Mutating a minibinder against an Actinomycetes thioesterase

The surface that the binder covers on this Actinomycetes thioesterase joins an arginine-rich loop to a helical patch of exposed hydrophobic side chains, with charged residues around the rim. An 87-residue minibinder meets it mainly through two helices. Every structure and effect described here is predicted, and none rests on a binding measurement.

The target sequence is MTTDPAPQWLFPMRKQRGDAPPAEARLLVLPYAAAGAASLRPLVAGLPPEIEVLGVSLPGRERRFSEPPVTGHDEIVAAVTRELAAREPLPTWLFGHSMGASLALACALAAPELCHGVVTSARKPGGLALESLRGLDDEAIVGFFGSVGNTAPKLLEDPFWRARLIELFRSDIALDEEVSTVIEDAPLHLPVLALGGADDPYVPAAELSAWERRTTGDCRVVVLPGAHFYLLDPANREAVQDALVAALHSAVPADAALPVR

The starting binder is MPKKVTLEGKDDDGNRYKLTAVKDGDGSLKIRVEKSTDDDDSSSTYTFESDSIDDLYDMFDDKRDDVPSEVLQLFVAELYRHGFLKR

Folding the sequences together gives this model.
Amino acid sequence: MTTDPAPQWLFPMRKQRGDAPPAEARLLVLPYAAAGAASLRPLVAGLPPEIEVLGVSLPGRERRFSEPPVTGHDEIVAAVTRELAAREPLPTWLFGHSMGASLALACALAAPELCHGVVTSARKPGGLALESLRGLDDEAIVGFFGSVGNTAPKLLEDPFWRARLIELFRSDIALDEEVSTVIEDAPLHLPVLALGGADDPYVPAAELSAWERRTTGDCRVVVLPGAHFYLLDPANREAVQDALVAALHSAVPADAALPVR
Amino acid sequence: MPKKVTLEGKDDDGNRYKLTAVKDGDGSLKIRVEKSTDDDDSSSTYTFESDSIDDLYDMFDDKRDDVPSEVLQLFVAELYRHGFLKR
Repeated sequence: MTTDPAPQWLFPMRKQRGDAPPAEARLLVLPYAAAGAASLRPLVAGLPPEIEVLGVSLPGRERRFSEPPVTGHDEIVAAVTRELAAREPLPTWLFGHSMGASLALACALAAPELCHGVVTSARKPGGLALESLRGLDDEAIVGFFGSVGNTAPKLLEDPFWRARLIELFRSDIALDEEVSTVIEDAPLHLPVLALGGADDPYVPAAELSAWERRTTGDCRVVVLPGAHFYLLDPANREAVQDALVAALHSAVPADAALPVR
Repeated sequence: MPKKVTLEGKDDDGNRYKLTAVKDGDGSLKIRVEKSTDDDDSSSTYTFESDSIDDLYDMFDDKRDDVPSEVLQLFVAELYRHGFLKR
């Protein structure tokens, strides 16, 4: 009898259809600060069905909200690589927005044999993903969440959830600092798809081309209308999906090419 | 512990959701999901006989409701905070 199973870190981000084709490629989604990977479900829902889409479930949010947040990258990398290695081998790209890109890089660098490329969204190749958000007091954190236009306002209306969101955000800033130090000088040889918003005040679009020099692998830069959370805008959804498919297609053998959207 | 937990939210397309949970006399939860679009209103009602956070997430994963993850997270967390669920 199992009444308290060990937590799973990787979860499917889409409902499995009974007639779905066998997976030909995999996308692993790392969450951005103060959020879970499921926040990106609307973005990934339209990807071709032969792409297996997995999210990383971090403590302190979503179904693991009752667990203390992690403050070090080692536990995340160990859990992700263990669970990814236990799955059927597939061409696999790791995708993250902002802090999620820091975590994606850490996993890819720790287990390059499991990874075929990295998608970074709204992250410079060096430094901290959350540098612009360090040192904010509680009111400035609340102001930031109110300014980005997602569902955070409902959390901010309840003093209990407001405090928890602030604590989770501060924990994630510490995590990003720690992991960014680890990845800063590590050689990167994987292909990179670098995404960003044209009007991002924290990650100017002109700085994204530096990804071409950060990796010795192939690099593509895609800039879309919008600011830091450009990828949550439904108007950008198809363009982001097309870029992801193109990246994953480059890793799939020619006789098993992904369907064109 | 409140008798009723209600949460409202929207998805990125502007659709509105209202989630309600009421504890039945047998200890189960009756959960109602209401969705409002510009053209349609719909509702579904589920009986949830567990108190597990994971089981509730699994129930919503199995349903064809399109509840946004942020709305679901807050709803589950409110149920947990008020004693309807446990880890």

At the outset, the binder's first helix lies along target E62, R63 and F65, while its second reaches L155, F160 and W161. Each round mutates the best design so far and is judged against it.

The first round tries D13→E in a binder loop, probably a neutral change. D13 forms a salt bridge with target R237, whereas the longer glutamate finds no steady partner. The bridge therefore appears to contribute little in this pose.

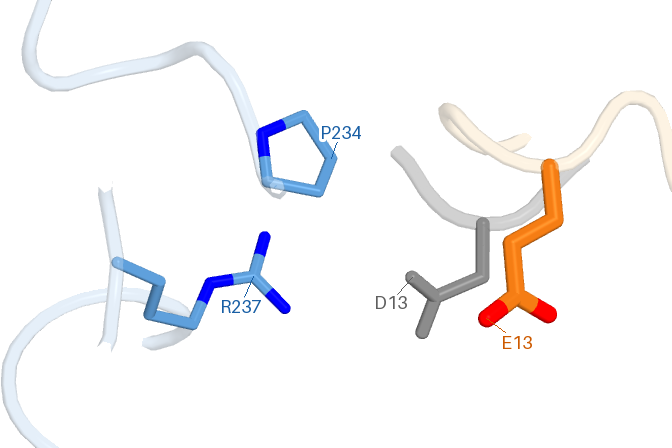
D13→E beside target P234 and R237, with the old side chain in gray, the new one in orange and target residues in blue. Each close-up shows one of several predicted models, with close polar atoms joined by dashes; a bond that most other predictions lack is treated as absent in the text.

Introducing D61→E into the first helix leaves the predicted grip on the target essentially unchanged. Both acids form salt bridges with target R41 and R63, perhaps because these long, flexible arginines can accommodate an extra methylene group.

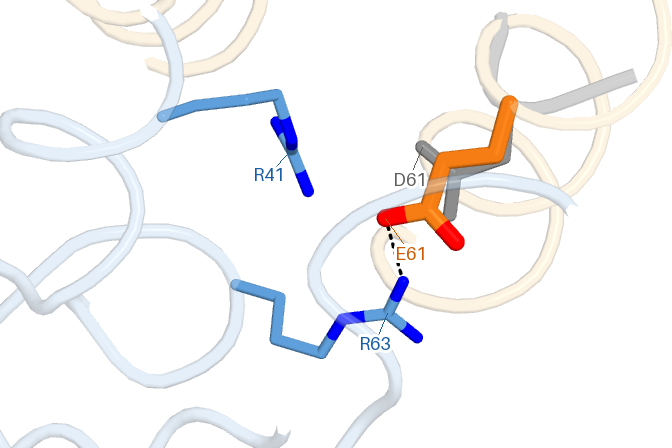
D61→E with target R41 and R63.

With E8→A in the first strand and D65→Y in a loop, the modelled complex seems more loosely bound. Neither position holds a steady target contact before or after, yet the pose shifts. Binder Y57 and F60 engage target R41 and binder E70 meets A152, while D61 loses its bridge to target R63 and Q73 leaves target E62. The effect seems indirect and cannot be assigned to either mutation.

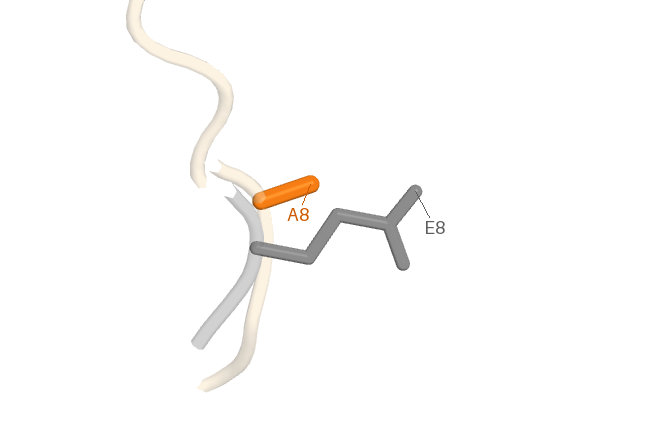
E8→A, with the old binder laid onto the new pose and no target residue near enough to draw.

Under Y57→E and K63→E, both in the first helix, the predicted interaction is severely undermined, and no reliable pose emerges. Binder K63 has no steady target contact, but Y57 rests against target E62 and R63. Replacing its ring with a carboxylate near E62 could both remove packing and add repulsion, although the mutations are not tested apart.

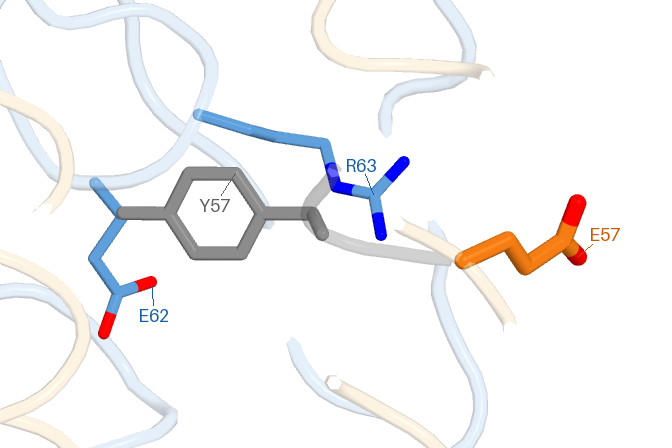
Y57→E laid onto the earlier design's pose, beside target E62 and R63.

The next round examines E78→T with R81→Y in the second helix, and predicted binding is on a par with the best design so far. Threonine removes a negative charge near target D158 and makes no steady contact. Tyrosine gives up the arginine's bridge to D158 and its packing on W161, keeps F160, and adds packing on F65 and a hydrogen bond to R164. Binder D62 also pairs with target K15. The gains and losses may simply cancel.

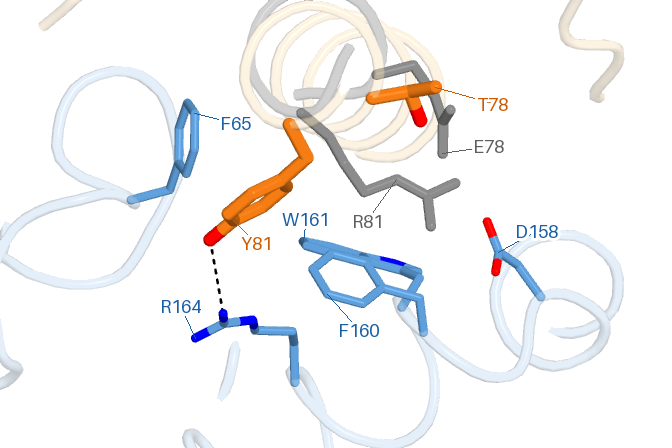
R81→Y and E78→T among target F65, D158, F160, W161 and R164.

D13→Q follows, and is probably another neutral change. The uncharged amide loses the salt bridge to target R237 and makes nothing steady in its place. As with glutamate, the starting pose seems able to spare this link.

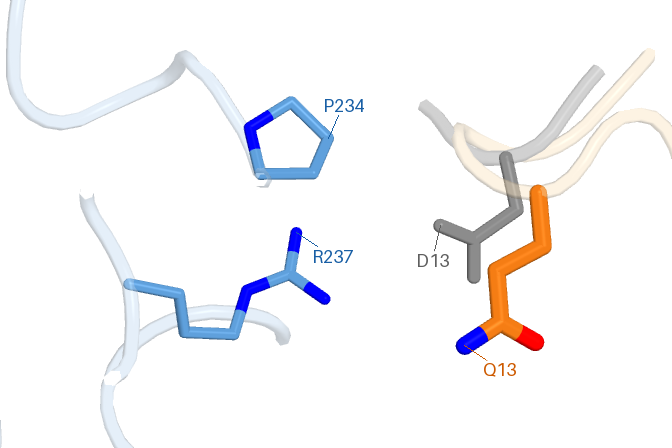
D13→Q near target P234 and R237.

Grafting Y57→F and S69→N onto the binder leaves its computed grip much as it was. Phenylalanine lies against target E62 and R63 just as tyrosine does, suggesting that the hydroxyl is dispensable. In the second helix, asparagine keeps the serine's contact with target A38 and adds a hydrogen bond to E62, without evident benefit.

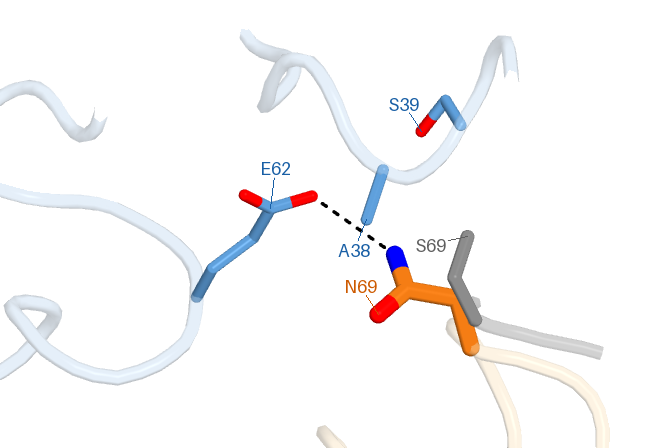
S69→N with target A38, S39 and E62.

With L74→F in the second helix, the predicted complex seems about as tightly bound. Leucine touches target L155 and W161, while the bulkier ring touches K154 and L155. The binder shifts, bringing E70 and Q73 to target A152, and Q73 trades packing on target E62 for L155. This rearrangement offers no clear advantage, so the starting design remains the reference.

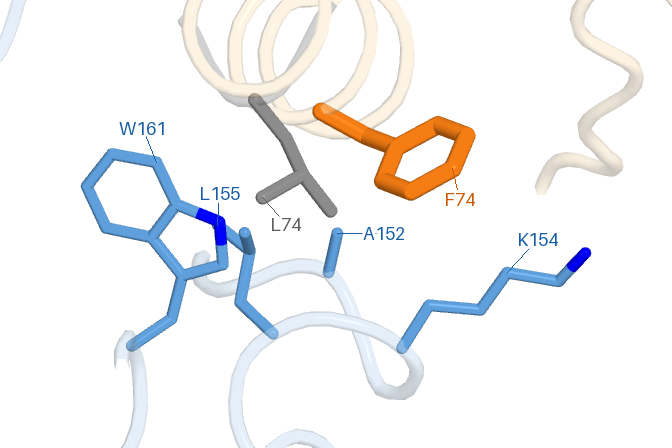
L74→F among target A152, K154, L155 and W161.

Through Q73→D, also in the second helix, the predicted interaction is greatly reinforced. Glutamine lies against target E62 and hydrogen bonds to its backbone; aspartate instead rests on L155, and the pose changes. Binder D54 exchanges its salt bridge with target R63 for packing along R63 and R64 and a hydrogen bond to the backbone of F65. Binder I53 leaves R63, and E78 escapes the like charge of target D158. Since aspartate gains no salt bridge itself, the benefit plausibly comes from a shorter side chain letting both helices settle differently. This becomes the best design so far.

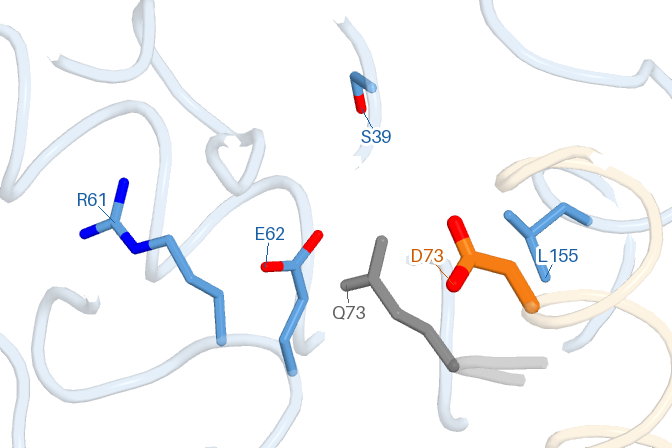
Q73→D with target S39, R61, E62 and L155.

Binding is next examined for R81→K on this new background, and the prediction is parity. Arginine only grazes target D158 here, and lysine does the same while preserving the charge. Binder D73 picks up contact with target W161, to no apparent effect.

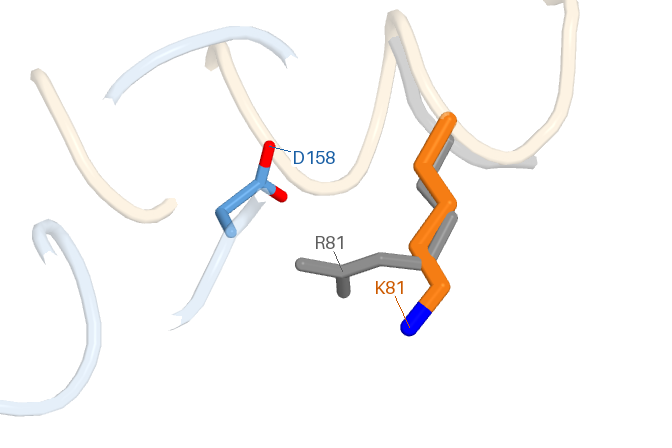
R81→K beside target D158.

D12→Y, in the binder loop at the edge of the interface, probably gives a much weaker binder. Aspartate sits against target P234 in the current pose, whereas tyrosine lies against L232. The large ring may fit poorly here, or the loop may depend on aspartate for its shape; the exchange of contacts alone does not explain so large a loss.

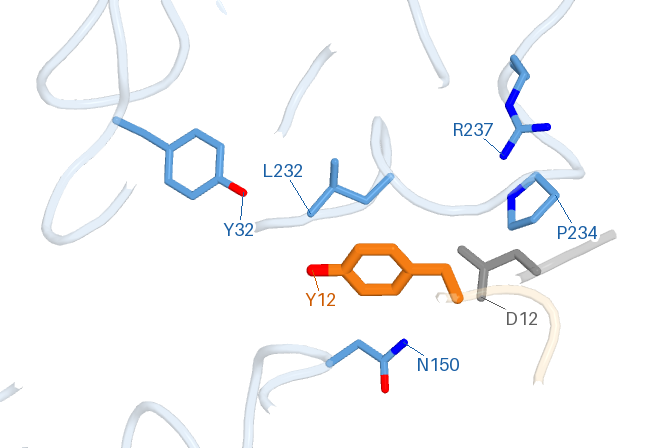
D12→Y among target Y32, N150, L232, P234 and R237.

Adding D12→S and D54→E to the best design so far loosens its predicted grip. Serine preserves the contact with target P234. Glutamate still runs along target R63 to S66 and bonds to the backbone of F65 and S66, but it loses the aspartate's additional hydrogen bond to S66 and approaches the like charge of E67. That suggests position 54 suits the shorter acid, though D12→S may share responsibility.

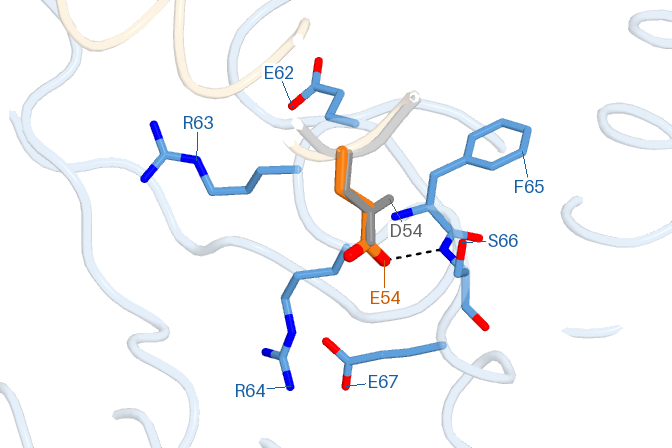
D54→E along the target loop from E62 to E67.

With R32→E in the third strand and A77→L in the second helix, the modelled complex seems more tightly bound. Position 32 has no steady target contact in either form. Alanine at 77 touches only target W161, whereas leucine spans L155, D158 and W161, and binder D73 now also meets W161. Fuller coverage of this hydrophobic patch is the likely explanation, although neither mutation is tested alone. Both are carried forward with Q73→D.

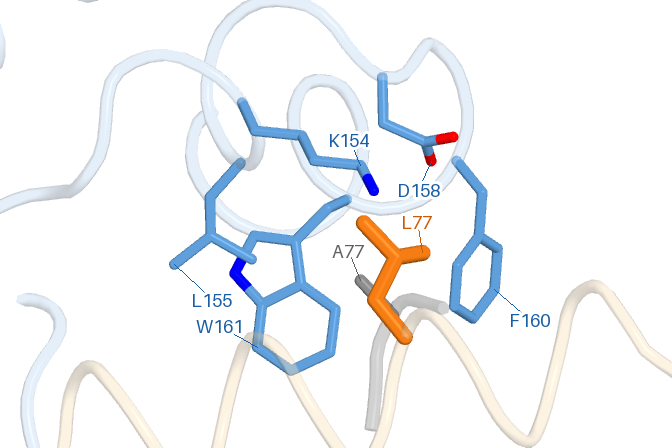
A77→L among target K154, L155, D158, F160 and W161.

Owing to D73→E, the predicted interaction is sharply undermined. Aspartate nestles against target L155 and W161, but glutamate merely brushes E62, and the pose shifts. Features of the starting arrangement return, with binder I53 on target R63, D54 bridging to R63 and position 77 on F65. Binder D54 leaves target R64, while D12 and D13 release P234 and R237. Glutamate shares aspartate's charge but glutamine's length, so short reach appears to be what matters.

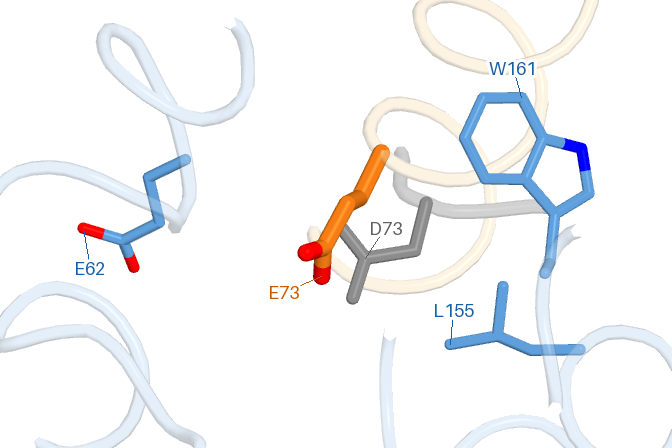
D73→E with target E62, L155 and W161.

The following round examines D58→A in the first helix, and computed binding roughly matches the best design so far. Alanine still touches target R63 but cannot form the aspartate's salt bridge. Exposed ion pairs compete with water and often yield little net energy, which may be the case here.

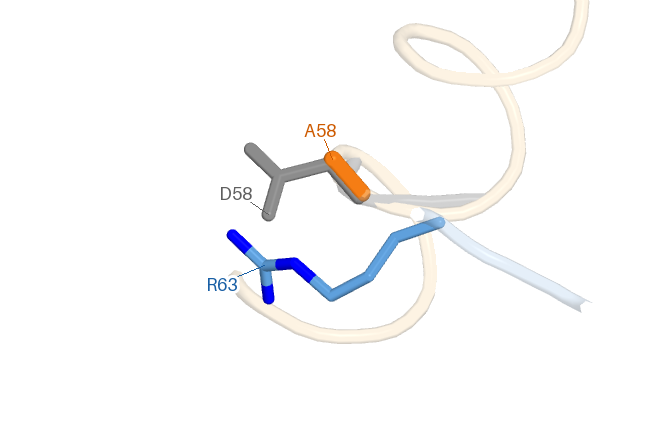
D58→A beside target R63.

V22→T, in the second strand, is probably a neutral change. Neither of these similarly shaped side chains makes steady contact with the target. A hydrogen bond appears elsewhere, from binder R64 to the backbone of target P12, but the mutation is not retained.

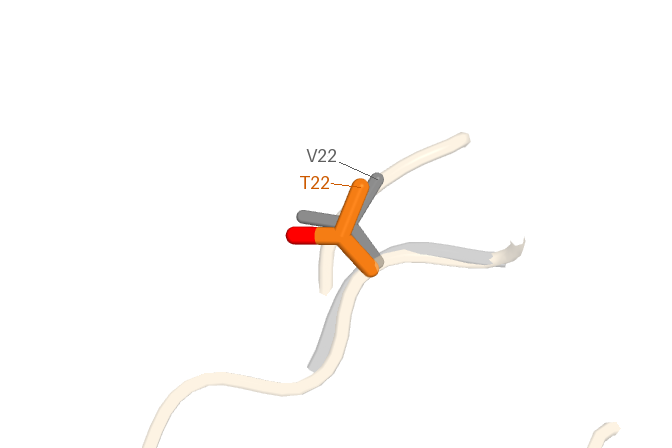
V22→T, with no target residue close enough to be drawn.

Placing D73→F and R81→V in the second helix greatly loosens the predicted grip, leaving no dependable pose. In the best design so far, D73 lies against target L155 and W161, and R81 forms a bridge to D158. Valine cannot make that bridge, and phenylalanine may be too bulky despite its hydrophobic neighbours. Crowding would agree with the other variants at 73, but this pair does not isolate the cause.

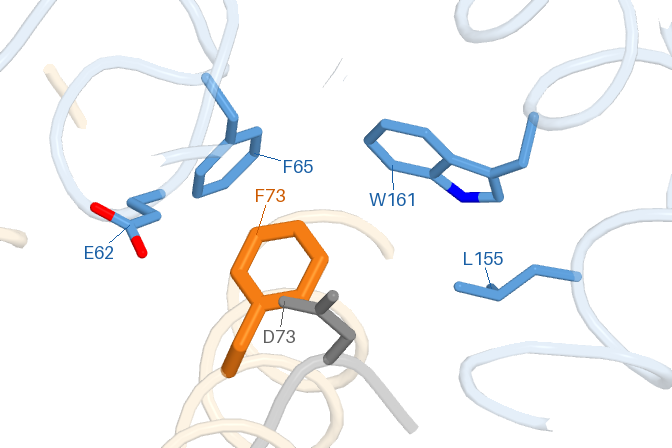
D73→F among target E62, F65, L155 and W161.

The best design overall carries R32→E, Q73→D and A77→L. It is predicted to bind far better than the start, with a confidently modelled interface.

Its sequence is MPKKVTLEGKDDDGNRYKLTAVKDGDGSLKIEVEKSTDDDDSSSTYTFESDSIDDLYDMFDDKRDDVPSEVLDLFVLELYRHGFLKR

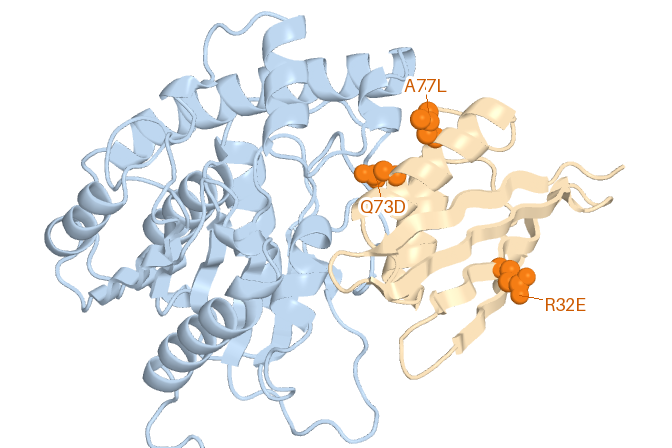
The final complex, with the target in pale blue, the binder in pale orange and side chains that differ from the start as orange spheres.

The predictions favor a binder that fits closely against both the target's E62 to S66 loop and its hydrophobic patch around L155 and W161. The clearest preference is for short aspartate at binder position 73, over glutamine or glutamate. Around it, L74, V76 and L77 cover the patch and Y80 meets target F160, with leucine apparently preferable to alanine at 77. Along the loop, the models support aspartate at 54, hydrogen bonding to target F65 and S66, and an aromatic ring at 57 against E62 and R63, though both preferences rest on paired mutations. At the edge, they favor keeping D12 against target P234.

Salt bridges at the rim appear more forgiving: those from binder positions 13 and 58 can each be lost with little predicted cost in the backgrounds tested, and position 61 accepts either acid. The predictions argue against longer side chains at 73 and tyrosine at 12 and, less certainly, against glutamate at 54 or 57, where it would lie near the target's own acidic residues.